A tyrosine in a loop between two helices is the landmark of this site on the SUKH-4 immunity protein of a toxin-antitoxin system from Actinocrispum wychmicini. Beside it lies a patch of leucine, cysteine and histidine side chains, bordered by acidic residues and the chain's C-terminal tail.

Target sequence: MPVVTERLTAVMAAGLDELVADDHRIRLPTQAARRWDIPGHGQIALSRWGLPVDQLLVPGFQSETHPILVPNVAGENERRVIAPHQRLYVIGRWGRHESAAKIGAVAGDGRVLALWDSPLAVDDVHPDLAEHYRDLYRPAVEFVNSSVAQFVECCWRWRAAVEVLVADLEAYDPTWPTEAALAHCDLHESGKQIVMDQFRQIDPGIDGPATIWGETVLDELV

Starting minibinder: MKRRRRLSEEEEELLLEIREALREYFPDNPKEQFKVMRKIFRPYRRIPDEEGFLEYLRSILEKLK

All structures here are computed, and every verdict on binding is a prediction drawn from a modelled interface, not a measurement.

The binder has 65 residues, so higher residue numbers always belong to the target. At the start, its first helix presents Arg19 and Arg23 to the target loop containing Tyr172 and Pro174. Its second helix lays Phe34 and Arg38 against target Leu169, Cys185 and His188.

The first variant, p.Arg38Leu in the second helix, ranks far higher than the starting design. The arginine forms a salt bridge with target Glu189 and hydrogen bonds to the tail's backbone, but also sits near the positive Lys192. Leucine gives up those polar bonds and nestles against Cys185, His188, Glu189 and Leu221. A compact hydrophobic side chain probably suits this spot better than a charge beside a like charge. The mutation is carried forward.

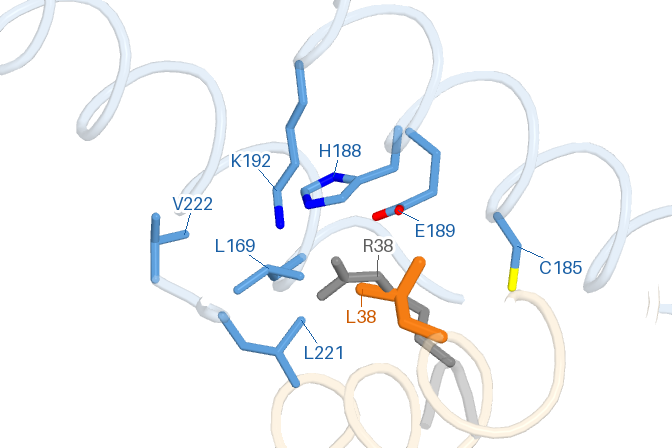
Binder p.Arg38Leu, with the old side chain in gray, the new one in orange, and target residues including Cys185, His188, Glu189 and Lys192 in blue. Dashes in these pictures mark polar contacts in a single prediction; some don't hold up in repeat predictions, and the text doesn't count them.

With p.Arg19Tyr in the first helix, the modelled interface deteriorates sharply. Arg19 hydrogen bonds to target Tyr172 and to the backbone of Pro174 and Trp176, whereas the tyrosine variant cannot be placed reliably. A single hydroxyl presumably cannot replace the several donors of a guanidinium group.

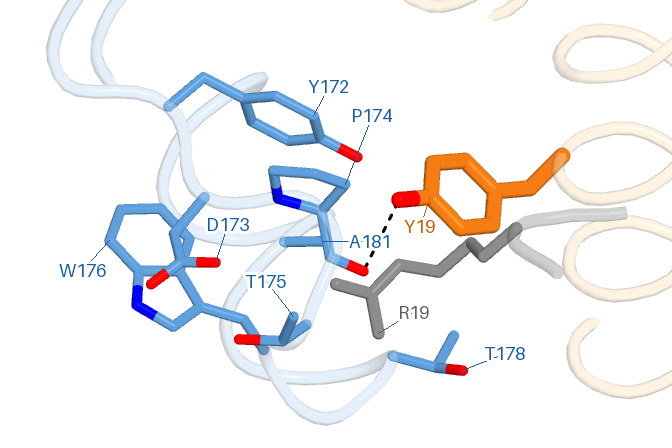
Binder p.Arg19Tyr beside target Tyr172, Pro174 and Trp176.

The pair p.Leu7Ile + p.Phe34Ile is strongly disfavored by the calculation. Leu7, in the binder's N-terminal loop, rests on target Leu182, while Phe34 sits among Leu169, Tyr172, His184, Cys185 and His188. No dependable complex emerges. Losing the broad ring is a plausible cause, but either mutation could contribute.

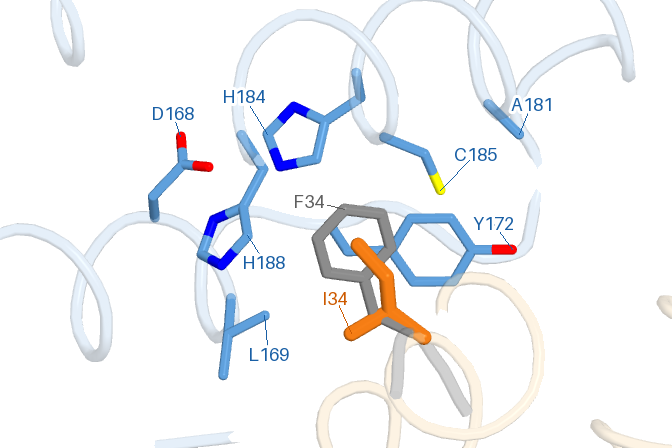
Binder p.Phe34Ile among target Leu169, Tyr172, His184 and His188.

Variant p.Arg19Ser ranks far below the best design so far. Its position on the target is uncertain, and serine is probably too short to reach the loop atoms that arginine bonds to.

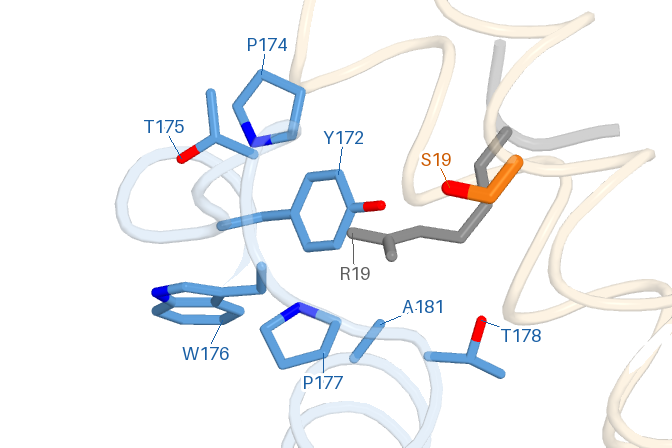
Binder p.Arg19Ser with target Tyr172, Pro174 and Trp176.

In the second helix, p.Phe41Tyr improves the modelled interface. The ring still lies against target Cys185, Asp186 and Glu189, and its new hydroxyl hydrogen bonds to Asp186. The gain likely comes from adding a polar bond while preserving the packing. Tyr41 joins Leu38 in the best design so far.

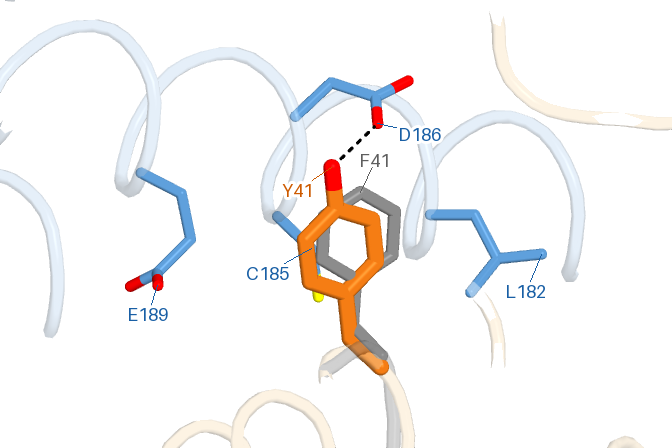
Binder p.Phe41Tyr near target Cys185, Asp186 and Glu189.

One position along, p.Arg42Gln is expected to reduce affinity. Arg42 pairs with target Glu189 and hydrogen bonds to the backbone of Leu218 and Asp219. Glutamine only grazes them, and the salt bridge from binder Arg45 to Asp186 also disappears. Here the arginine's bonds seem to outweigh its closeness to Lys192.

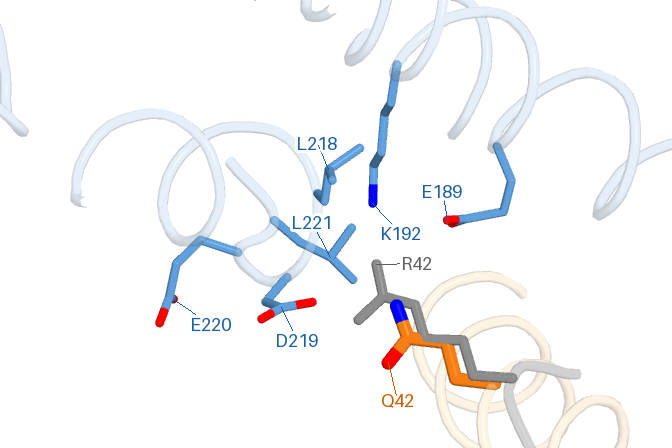
Binder p.Arg42Gln with target Glu189, Lys192, Leu218 and Asp219.

The calculation favors p.Leu16Glu + p.Lys31Arg, one mutation in each of the two helices. Leu16 hardly reaches target Thr178, whereas glutamate hydrogen bonds to both its side chain and its backbone. Arg31 keeps the lysine's packing against Leu169 and Glu170, adding contact with Val166, a salt bridge to Glu170 and a hydrogen bond to the Val222 backbone. Binder Lys35 also gains a bond to that backbone. Either mutation may supply the benefit, and both are kept.

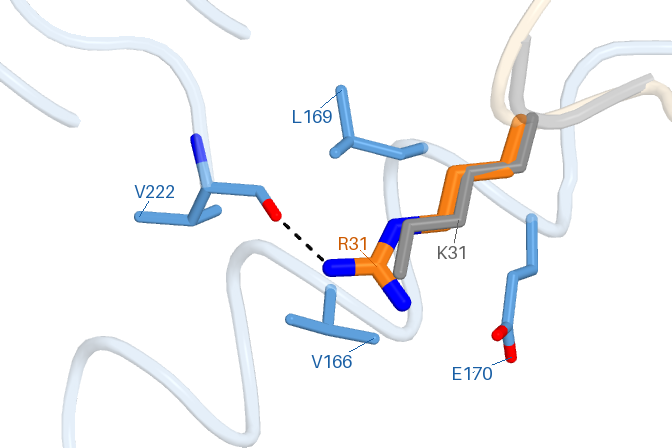
Binder p.Lys31Arg with target Val166, Leu169, Glu170 and Val222.

Reversing a charge in the first helix, p.Arg23Glu ranks much lower. Glutamate still touches target Pro174 but cannot donate arginine's hydrogen bond to its backbone, and binder Pro30 and Gln33 lose contact with that proline. A negative charge may also be unwelcome near this acidic surface.

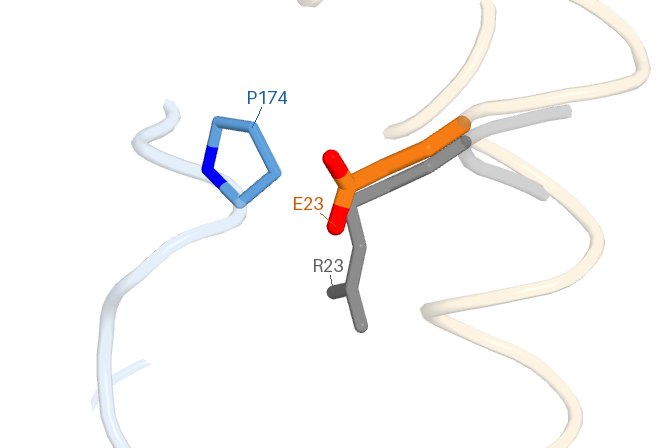
Binder p.Arg23Glu beside target Pro174.

For p.Arg19Leu + p.Lys35Arg, a large drop in affinity is predicted. The original residues hold the target's Tyr172 loop and its tail, respectively, and the variant has no trustworthy placement. Leucine's lack of side-chain donors fits the earlier results at position 19, although the effect of Arg35 cannot be separated.

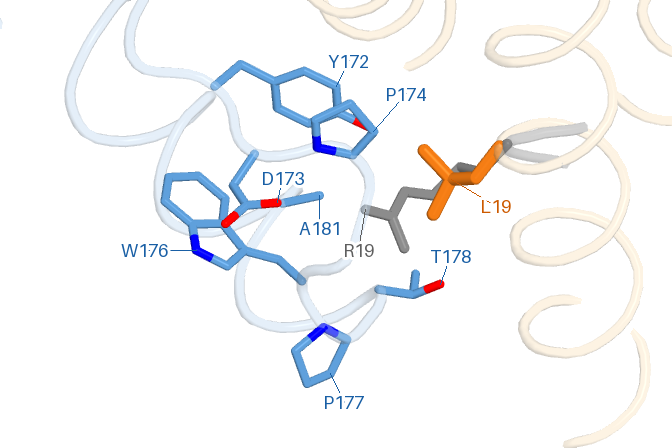
Binder p.Arg19Leu, overlaid on the earlier design's pose, with target Tyr172, Pro174 and Trp176.

Combining p.Arg4Asn + p.Arg31Met makes the modelled interface deteriorate markedly. Arg4, in the N-terminal loop, forms salt bridges with target Glu179 and Asp186, while asparagine makes no lasting contact. Met31 still lies against Leu169 and Glu170 but loses the salt bridge and the bond to Val222. Both mutations remove positive charge facing acidic residues, so they may share the cost.

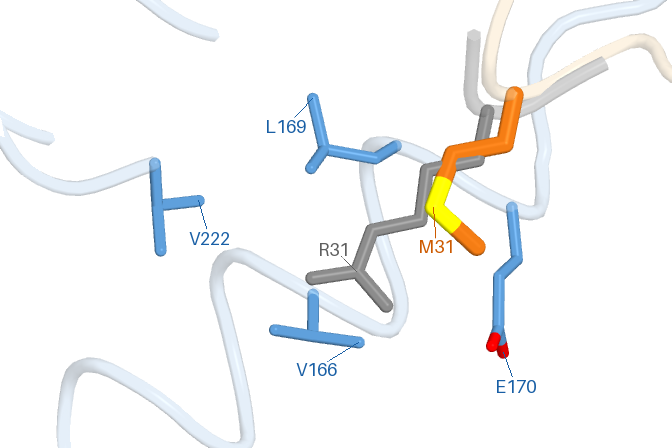
Binder p.Arg31Met near target Leu169, Glu170 and Val222.

Variant p.Phe34Asp + p.Leu38Arg is heavily disfavored by the calculation. Both original side chains cover target Cys185 and His188, and the model finds no convincing arrangement for their replacements. Burying charges on this patch is probably costly, consistent with the earlier preference for leucine at position 38.

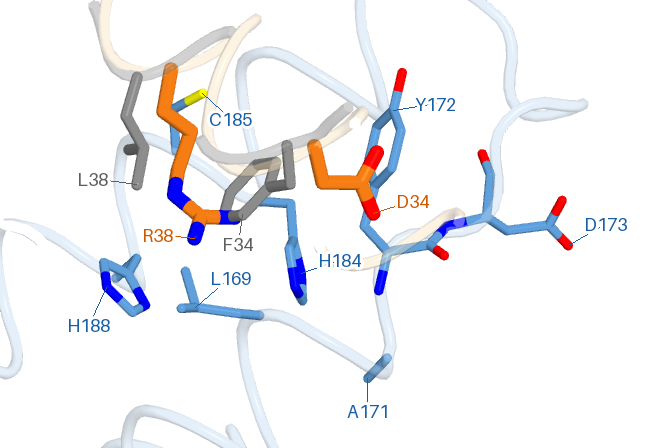
Binder p.Phe34Asp + p.Leu38Arg, overlaid on the earlier design's pose, with target Leu169, Tyr172, Cys185 and His188.

In the first helix, p.Glu12Asn ranks lower. Glu12 has no persistent target partner, and asparagine merely brushes Thr178. Binder Arg4 loses its packing against target Leu182, but the contacts do not clearly explain the result.

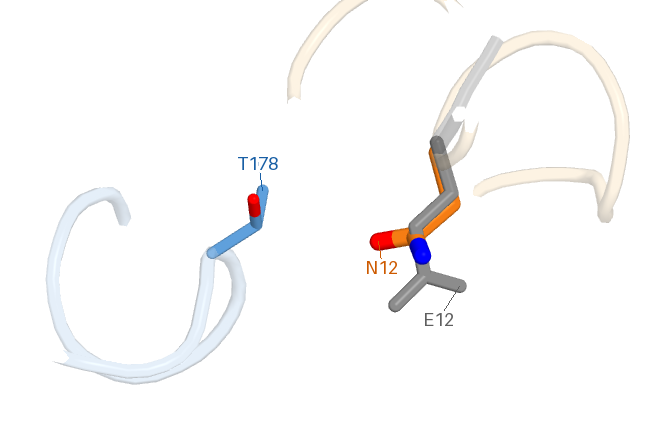
Binder p.Glu12Asn beside target Thr178.

Together, p.Leu15Thr + p.Tyr41His are expected to reduce affinity substantially. Threonine, in the first helix, retains contact with target Thr178. Histidine keeps the Cys185 contact and the hydrogen bond to Asp186, but no longer packs against Asp186 or Glu189, and binder Arg4 loses its bridge to Glu179. Reduced bulk at either position could be responsible.

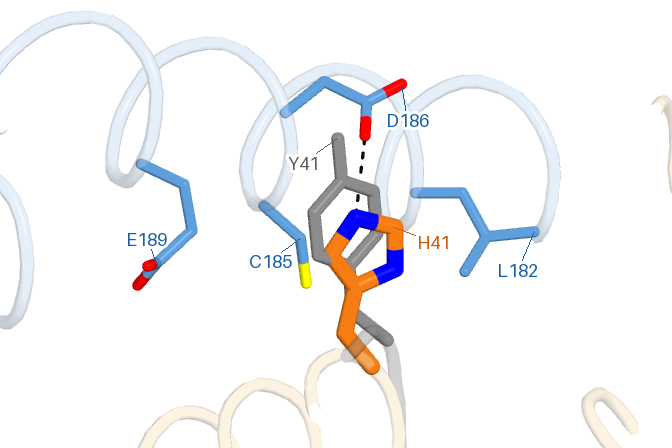
Binder p.Tyr41His with target Cys185, Asp186 and Glu189.

With p.Gln33Trp in the second helix, the design ranks far lower. Glutamine fits against target Tyr172 and Pro174, and the tryptophan variant yields no reliable complex. The indole may be too bulky for the space beside the loop.

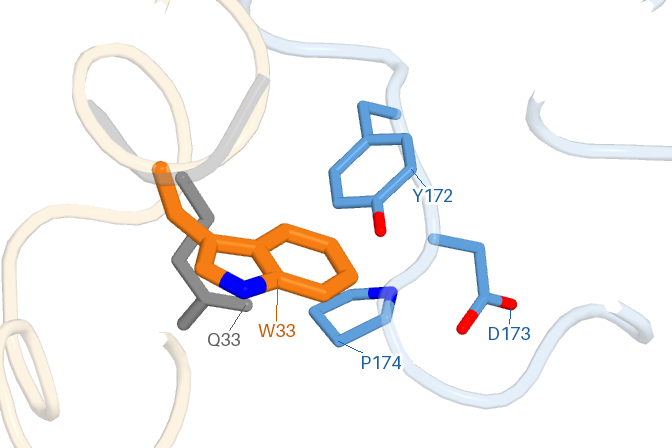
Binder p.Gln33Trp, overlaid on the earlier design's pose, with target Tyr172, Asp173 and Pro174.

Mutation p.Phe34Tyr is strongly disfavored by the calculation. It adds only a hydroxyl, yet the binder's placement becomes uncertain. The pocket formed by target Leu169, Tyr172, His184, Cys185 and His188 may offer that group neither room nor a suitable partner.

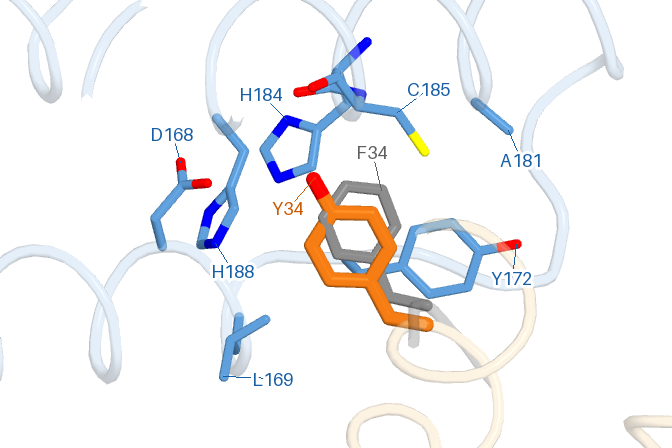
Binder p.Phe34Tyr among target Leu169, Tyr172, His184 and His188.

In the N-terminal loop, p.Leu7Ala causes the modelled interface to deteriorate greatly. Alanine loses the contact with target Leu182, binder Arg4 lets go of Leu182 and Glu179, and binder Gln33 leaves Tyr172. The leucine may both cover a hydrophobic spot and position its own loop.

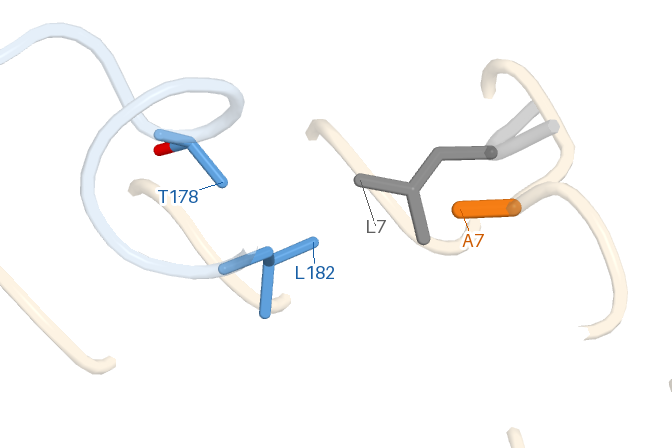
Binder p.Leu7Ala with target Thr178 and Leu182.

Variant p.Arg19His + p.Leu38Gln ranks far beneath the best design so far. With no credible placement, its contacts cannot be read. Histidine probably cannot span arginine's bonds to the target loop, and glutamine puts a polar group where leucine meets Cys185 and Leu221, but their separate costs are unknown.

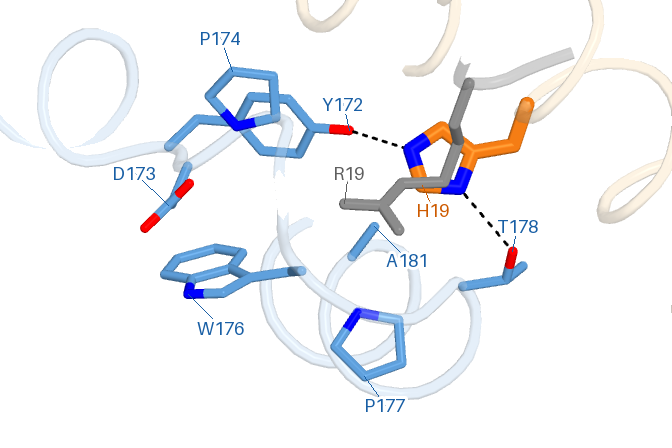
Binder p.Arg19His beside target Tyr172, Pro174 and Trp176.

The best design overall carries p.Leu16Glu + p.Lys31Arg + p.Arg38Leu + p.Phe41Tyr. It ranks far above the start, and its interface is predicted with confidence.

Final sequence: MKRRRRLSEEEEELLEEIREALREYFPDNPREQFKVMLKIYRPYRRIPDEEGFLEYLRSILEKLK

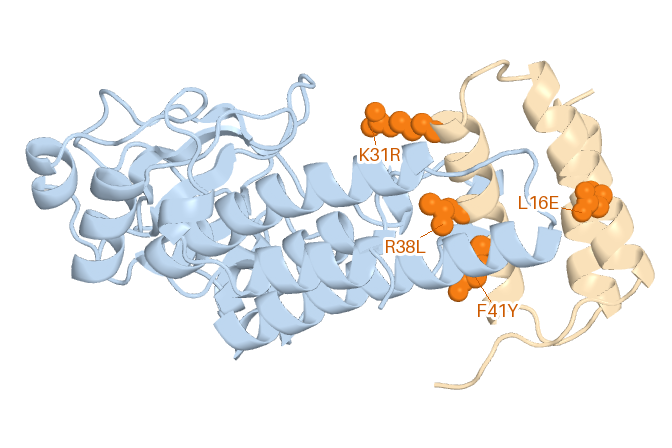
The whole final complex, with the target in pale blue, the binder in pale orange and the side chains that differ from the start as orange spheres.

The predictions favor a hydrophobic center, with binder Phe34 in the pocket beside target Tyr172 and Leu38 over Cys185 and His188. At its edge, they prefer Tyr41, which both packs against and hydrogen bonds to Asp186, and a full-sized leucine at position 7 against Leu182. The target loop appears to need long hydrogen-bond donors for its backbone, supplied by binder Arg19 and Arg23. Along the acidic rim, Arg42 is favored, as are Arg4 and Arg31, though the evidence for those two, like that for Glu16 at target Thr178, comes only from paired mutations.

The calculations argue against putting charge or polarity into the center, replacing Arg19, making position 23 acidic, placing a bulky ring at position 33 or shortening Leu7. They also prefer glutamate to asparagine at position 12, for reasons the contacts leave open.